Client: The target is acyl carrier protein from Bacteroidota: MEKSEVSEKVSQIIVSVVKHERFEMRDDLTAADVDGWDSLTHMTIISEIEEAFDIKFKLKELNKLKNMGSLIDLIQSKLQ
The starting design is a 67-residue minibinder: SNAKIKEMVKKYKNPYDIYDYVMGLPTKEERKKTAKEIKKLVEEMEGERGKILKKFAEKLVEEVEED

The predicted pose of the binder on its target:
């Protein structure tokens, strides 16, 4: 699956959880940049990503995430 | 240890701090015991926070078992 397709699906999941579109998908985007993205909604977003892509994340991997770019890279690594 | 774990689960807004605490314990046996205690504590939690922490605790137990 192409990086742009993964990015678009992730964007739609974030919107569905935080209920707004006031952010831009870019590699250096962090949760702090997105209103409504806190520790609670973060785990909801992760869970919905796991369902949408039929993948599973380890907490070790999630704890190492730095930004949107690292999240998308992690998703792509699980889709191989 | 139980009182500290209960306070961490109750007060923490970021479950990754719980992960760091557990994985920082010195032995695999302590990590496994503490992870199972956390899972037991979250089983009684309700609401959206409870649902999320239960999923987190399941991942935590699996990872300490793999370790």
């Amino acid at each position: 699956m192409e990086k742009s397709e993964v990015s678009e699906k992730v964007s739609q999941i974030i919107v569905s959880v935080v209920k707004h579109e006031r952010f831009e998908m870019r590699d250096d985007l962090t949760a702090a940049d997105v209103d409504g993205w806190d520790s609670l909604t973060h785990m909801t977003i992760i869970s919905e990503i796991e369902e949408a892509f039929d993948i599973k994340f380890k907490l070790k991997e999630l704890n190492k995430l730095k930004n949107m770019g690292s999240l998308i890279d992690l998703i792509q690594s699980k889709l191989q | 240890s139980n009182a500290k774990i209960k306070e961490m689960v109750k007060k923490y807004k970021n479950p990754y701090d719980i992960y760091d605490y557990v994985m920082g314990l010195p032995t695999k046996e302590e990590r496994k015991k503490t992870a199972k205690e956390i899972k037991k504590l979250v089983e009684e939690m309700e609401g959206e926070r409870g649902k999320i922490l239960k999923k987190f605790a399941e991942k935590l137990v699996e990872e300490v078992e793999e370790d």
How does it sit?

Consultant: Every structure and shift in binding here comes from computation, not measurement. Residues are the binder's unless I assign them to the target. From helix 2, Pro15 rests on target Met43, and Tyr16 hydrogen-bonds to target His42. Helix 4 covers target Leu40, Met43 and Leu59, while its Lys59 and Glu63 hydrogen-bond to the target's backbone.

Client: What does D20A do in the first trial?

Consultant: Computed binding is about unchanged, so Asp20 stays. Alanine gives up the hydrogen bond from helix 2 to target Asn63, which suggests that this bond adds little, perhaps because water is an equally good partner.

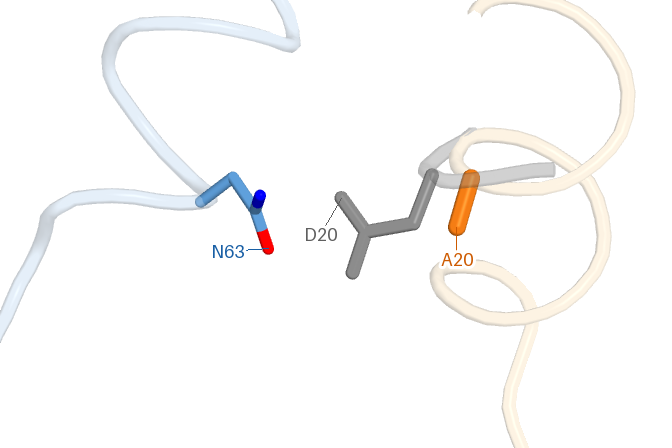
D20A beside target Asn63, with the old side chain gray, the new one orange and the target's residues blue. These views use one predicted model apiece and draw its polar contacts as dashes; the text counts only contacts that most of the models share.

Client: And F56L, in helix 4?

Consultant: It scores level with the start and is not kept. Both side chains lie against target Leu59, so an aromatic ring seems unnecessary for this hydrophobic contact.

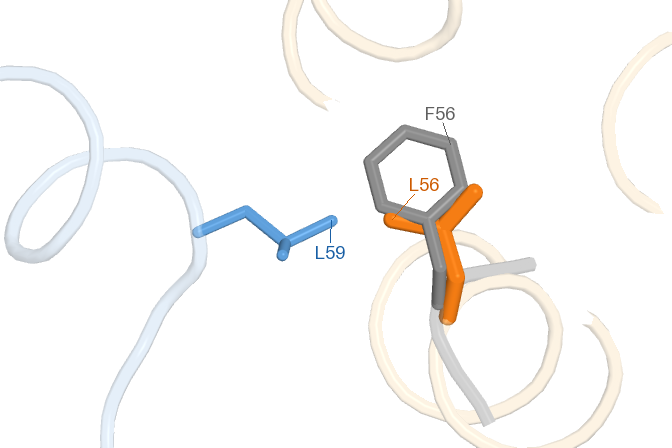
F56L beside target Leu59.

Client: What if I52A accompanies F56L?

Consultant: Predicted affinity rises, and this becomes the baseline, the design that further substitutions build on. Ala52 still touches target Leu40 and Met43, and Leu56 still meets target Leu59. In a binder loop, Tyr12 replaces Lys13 as the hydrogen-bond partner of target Ser39 and also leans on target Leu40. Since F56L alone is neutral, the smaller residue at 52 may let the binder settle better, possibly with help from Leu56.

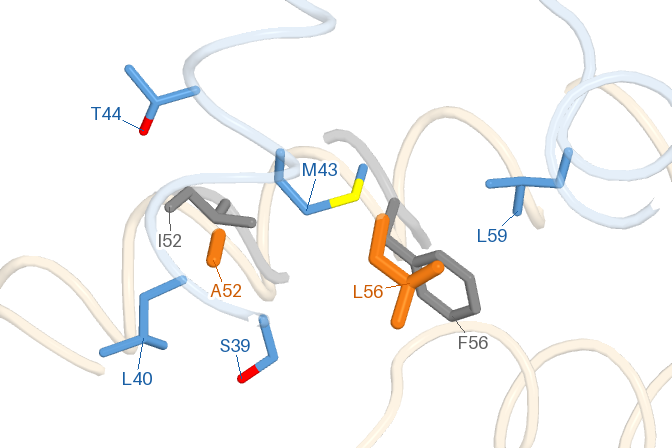
I52A and F56L with target Ser39, Leu40, Met43, Thr44 and Leu59.

Client: How about Y16N, K55D and K59M?

Consultant: That scores far below the baseline, with no reliable placement of the binder. The substitutions remove the ring lying against target His42, Leu62 and Asn63, and both lysines that pair with target Glu50. Aspartate might also repel that glutamate, but the three effects cannot be separated.

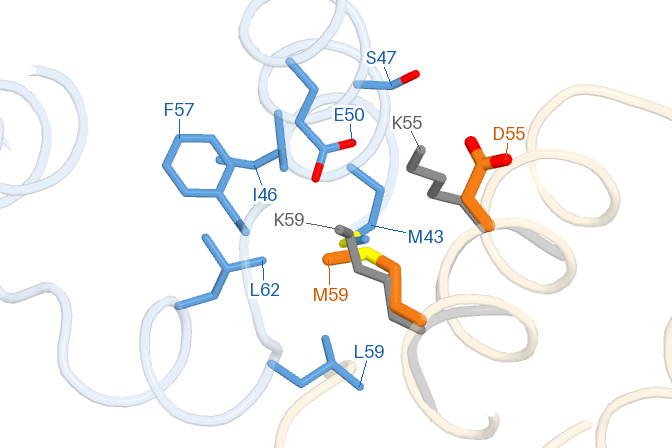
K59M and K55D near target Met43, Ser47, Glu50, Phe57 and Leu59.

Client: What about Y12N with K55T?

Consultant: Computed binding goes down sharply. Asn12 loses tyrosine's hold on target Ser39 and Leu40. Thr55 keeps target Met43 but loses target Ser47 and the salt bridge to target Glu50. Either shorter side chain may lack the necessary reach.

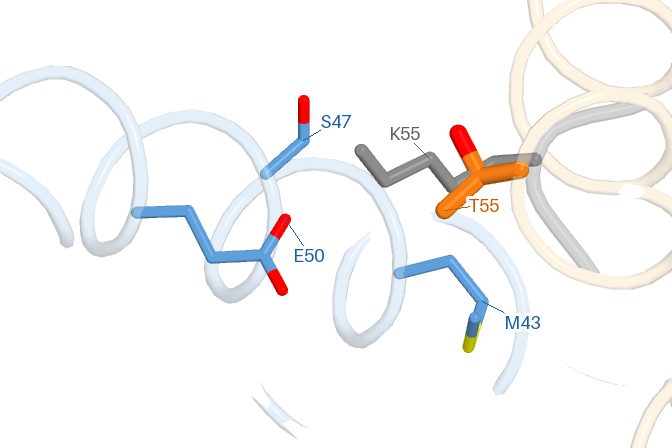
K55T with target Met43, Ser47 and Glu50.

Client: And K55L alone?

Consultant: It is predicted to bind more tightly and is carried forward. Leucine stays against target Met43 and Ser47 without the salt bridge, so that charge pair appears dispensable. Leucine probably suits the nonpolar methionine, and it offers more surface and favors a helix more than threonine or aspartate does.

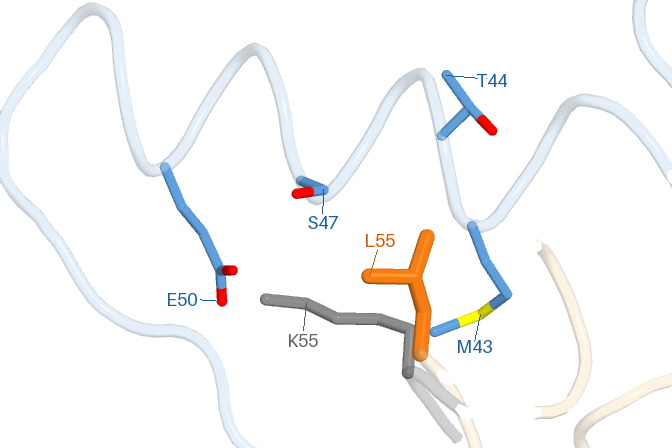
K55L with target Met43, Thr44, Ser47 and Glu50.

Client: What comes of Y12V, E48K and E63D?

Consultant: The variant is far inferior by the score. Val12 loses the hydrogen bond to the backbone of target Ser39, and Lys48 leaves target Leu40. Asp63 retains glutamate's contacts, though with a shorter reach. Any of the three could contribute.

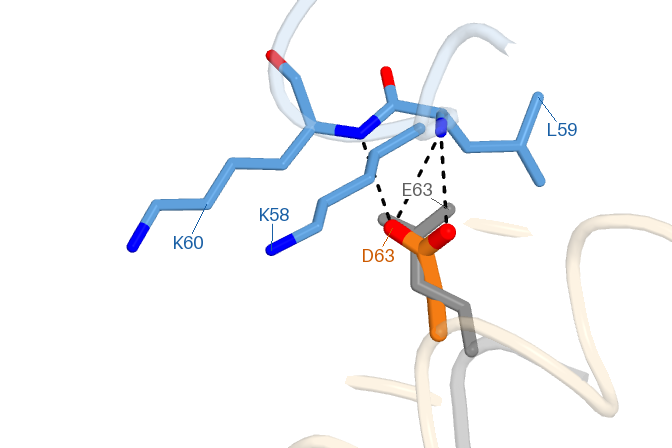
E63D with target Lys58, Leu59 and Lys60.

Client: And E48K with K4A and K32L?

Consultant: This scores above the baseline, and all three are kept. Positions 4 and 32, in helices 1 and 3, make no lasting target contact before or after, and Lys48 only grazes target Leu40, where glutamate rested. Lys59 gains contact with target Met43, but the contacts do not clearly explain the improvement.

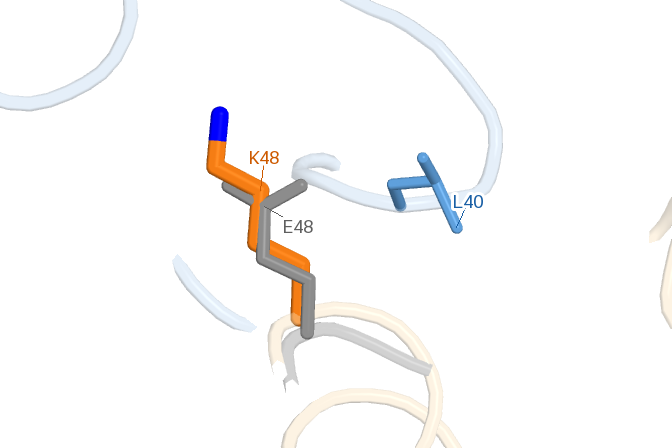
E48K beside target Leu40.

Client: How do N2S, V42A and K59P fare?

Consultant: Predicted affinity falls steeply. Positions 2 and 42 lie off the interface. Pro59 still touches target Leu59 but loses lysine's salt bridge to target Glu50 and its hydrogen bond to the backbone of target Phe57. Lacking a backbone NH, proline may also distort helix 4.

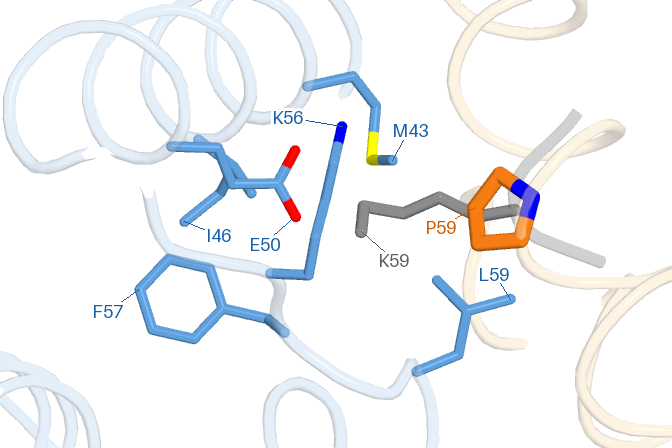
K59P near target Met43, Glu50, Phe57 and Leu59.

Client: What about Y16S, L55K and E62G?

Consultant: That design is predicted to bind much more weakly. Ser16 loses the ring's contacts and only brushes target Asn63. Lys55 hydrogen-bonds to target Ser47 but gives up leucine's contact with target Met43 and Thr44, while Gly62 drops a salt bridge to target Lys56. Lost packing is a plausible cause, though no single substitution is isolated.

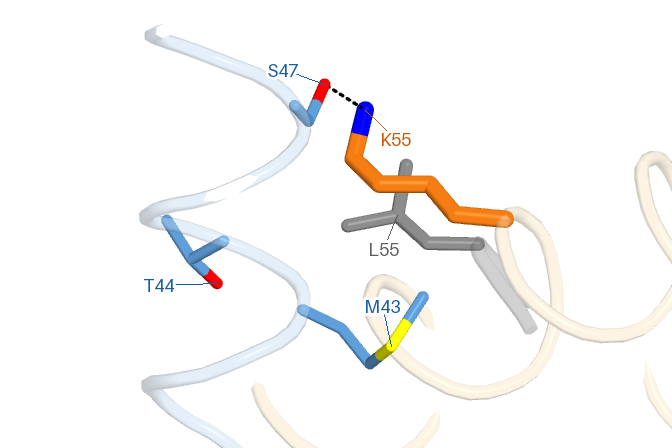
L55K with target Met43, Thr44 and Ser47.

Client: And N2S by itself?

Consultant: The score hardly moves, and the baseline stands. Neither residue at this loop position engages the target. That points to K59P or V42A for the earlier drop, with the contacts suggesting the proline.

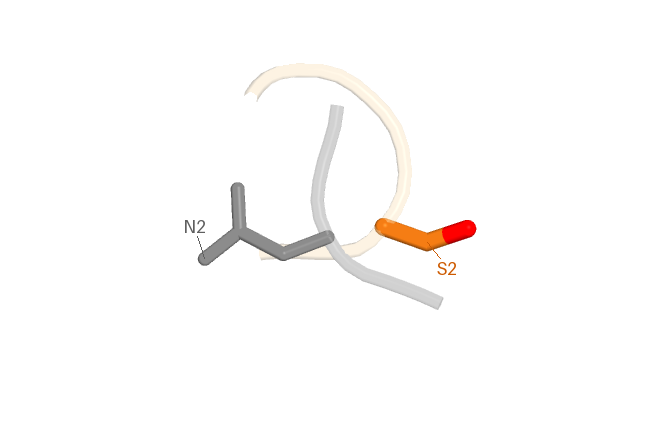
N2S, with no target residue near enough to draw.

Client: What does Y19L with E63D do?

Consultant: Computed binding goes down. In helix 2, Leu19 keeps target Leu59 but trades target Lys60 for target Asn63. Asp63 again preserves the backbone hydrogen bonds, while Pro15 slips off target Met43. The shorter side chains may shift the binder, and either could be responsible.

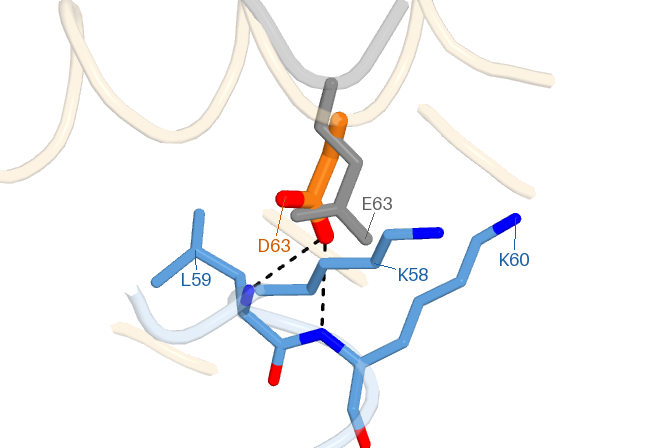
E63D beside target Lys58, Leu59 and Lys60.

Client: And E63V?

Consultant: It scores far below the baseline, and the binding arrangement becomes uncertain. Glu63 accepts hydrogen bonds from the backbone of target Leu59 and Lys60, where a target helix begins. Free NH groups at a helix start suit a carboxylate, and valine cannot bond to them, which probably explains the loss.

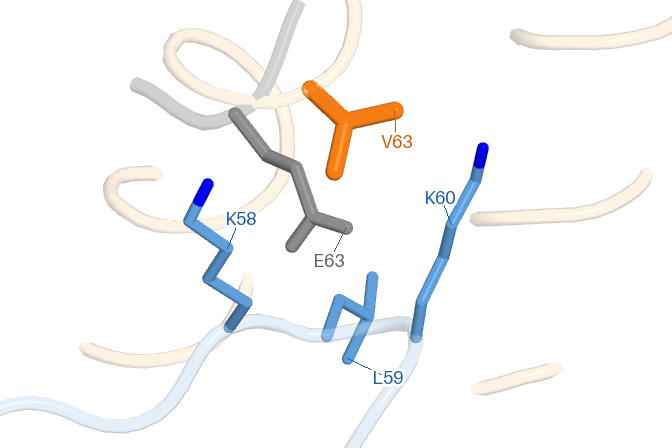
E63V with target Lys58, Leu59 and Lys60.

Client: What happens with P15L?

Consultant: Predicted affinity falls a long way. Proline sits against target Met43, whereas leucine meets target Leu40 and bonds through its backbone to target Ser39. Tyr12 loses its own hold on that serine, suggesting that the larger side chain disrupts a close fit.

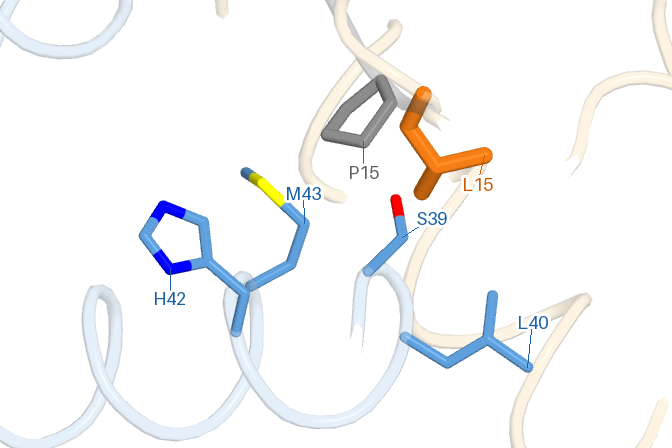
P15L with target Ser39, Leu40, His42 and Met43.

Client: How about Y12N, L56V and E66Q?

Consultant: By the score, it is greatly inferior. Asn12 again loses target Ser39, and Val56 touches target Met43 instead of target Leu59. Position 66 only skims target Lys58 either way. The lost tyrosine is a recurring suspect, although valine, shorter than leucine and less suited to a helix, may contribute.

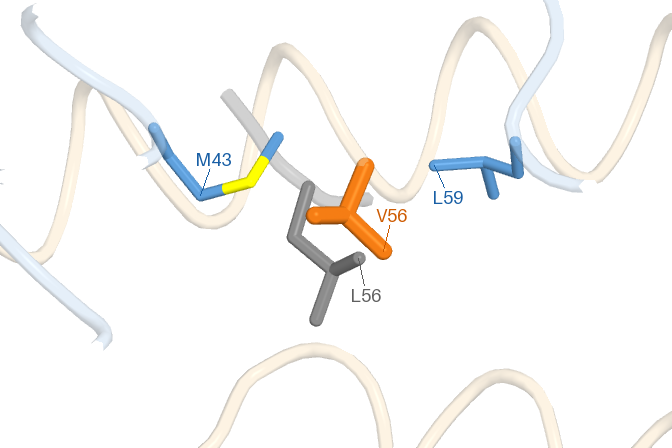
L56V with target Met43 and Leu59.

Client: And K59G with L60Y?

Consultant: Computed binding goes far down, leaving no trustworthy model of the complex. Glycine removes lysine's links to target Glu50 and Phe57 and may loosen the helix. Tyrosine may be too bulky where Leu60 meets target Leu59. This trial cannot distinguish those explanations.

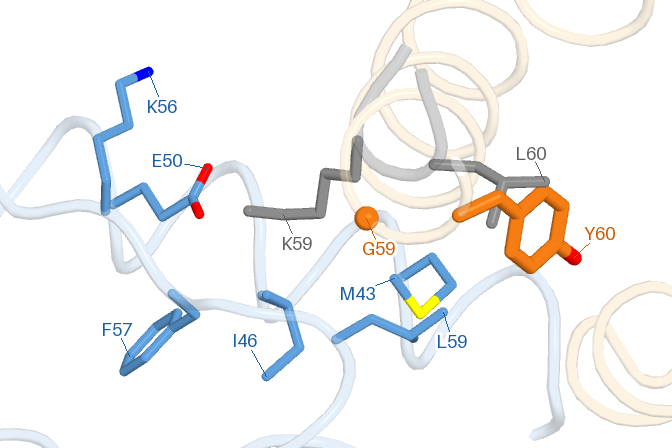
K59G and L60Y near target Met43, Glu50, Phe57 and Leu59.

Client: What about Y16Q, Y19H and E62Q?

Consultant: The variant is predicted to bind far more weakly, and its position on the target is unresolved. Smaller, more polar residues replace Tyr16, which covers target His42, Leu62 and Asn63, and Tyr19, which covers target Leu59 and Lys60. Neutral Gln62 cannot keep the salt bridge to target Lys56. Each loss may matter.

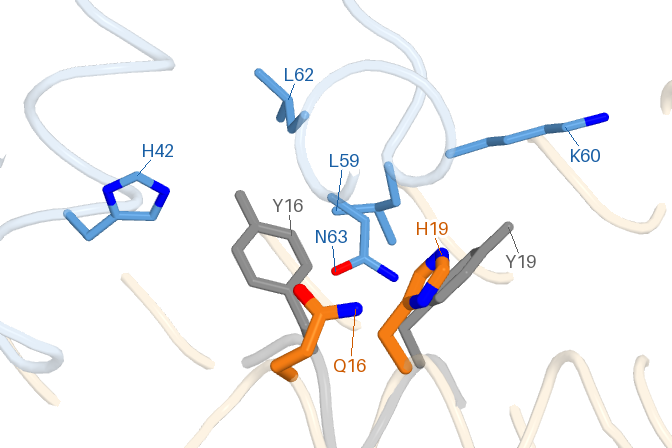
Y16Q and Y19H laid onto the earlier design's pose, with target His42, Leu59, Lys60, Leu62 and Asn63.

Client: Which design is best overall?

Consultant: The one carrying K4A, K32L, E48K, I52A, K55L and F56L. It scores far above the start, and its interface is predicted with confidence.
Its sequence is: SNAAIKEMVKKYKNPYDIYDYVMGLPTKEERLKTAKEIKKLVEEMEGKRGKALKLLAEKLVEEVEED

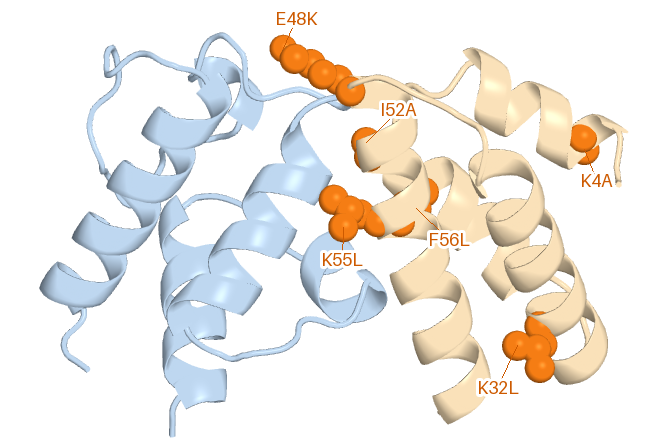
The final complex, with the target pale blue, the binder pale orange and side chains that differ from the start as orange spheres.

Client: What does this target want from a binder?

Consultant: The predictions favor nonpolar cover for target Leu40, Met43 and Leu59: compact Pro15 and Ala52, with leucines at 55, 56 and 60. Around that patch they favor Glu63 for the backbone of target Leu59 and Lys60, Lys59 for target Glu50 and Phe57, and tyrosines at 12, 16 and 19 for target Ser39, His42 and Leu59, respectively. Single substitutions support Pro15, Leu55 and Glu63, while the case for Lys59 and the tyrosines rests on combined changes.

They argue against leucine at 15, valine in place of the carboxylate at 63, shrinking the tyrosines, and proline or glycine within helix 4. Some polar contacts appear dispensable: the Asp20 hydrogen bond adds little to computed binding, and position 55 scores higher with leucine than with a salt-bridging lysine.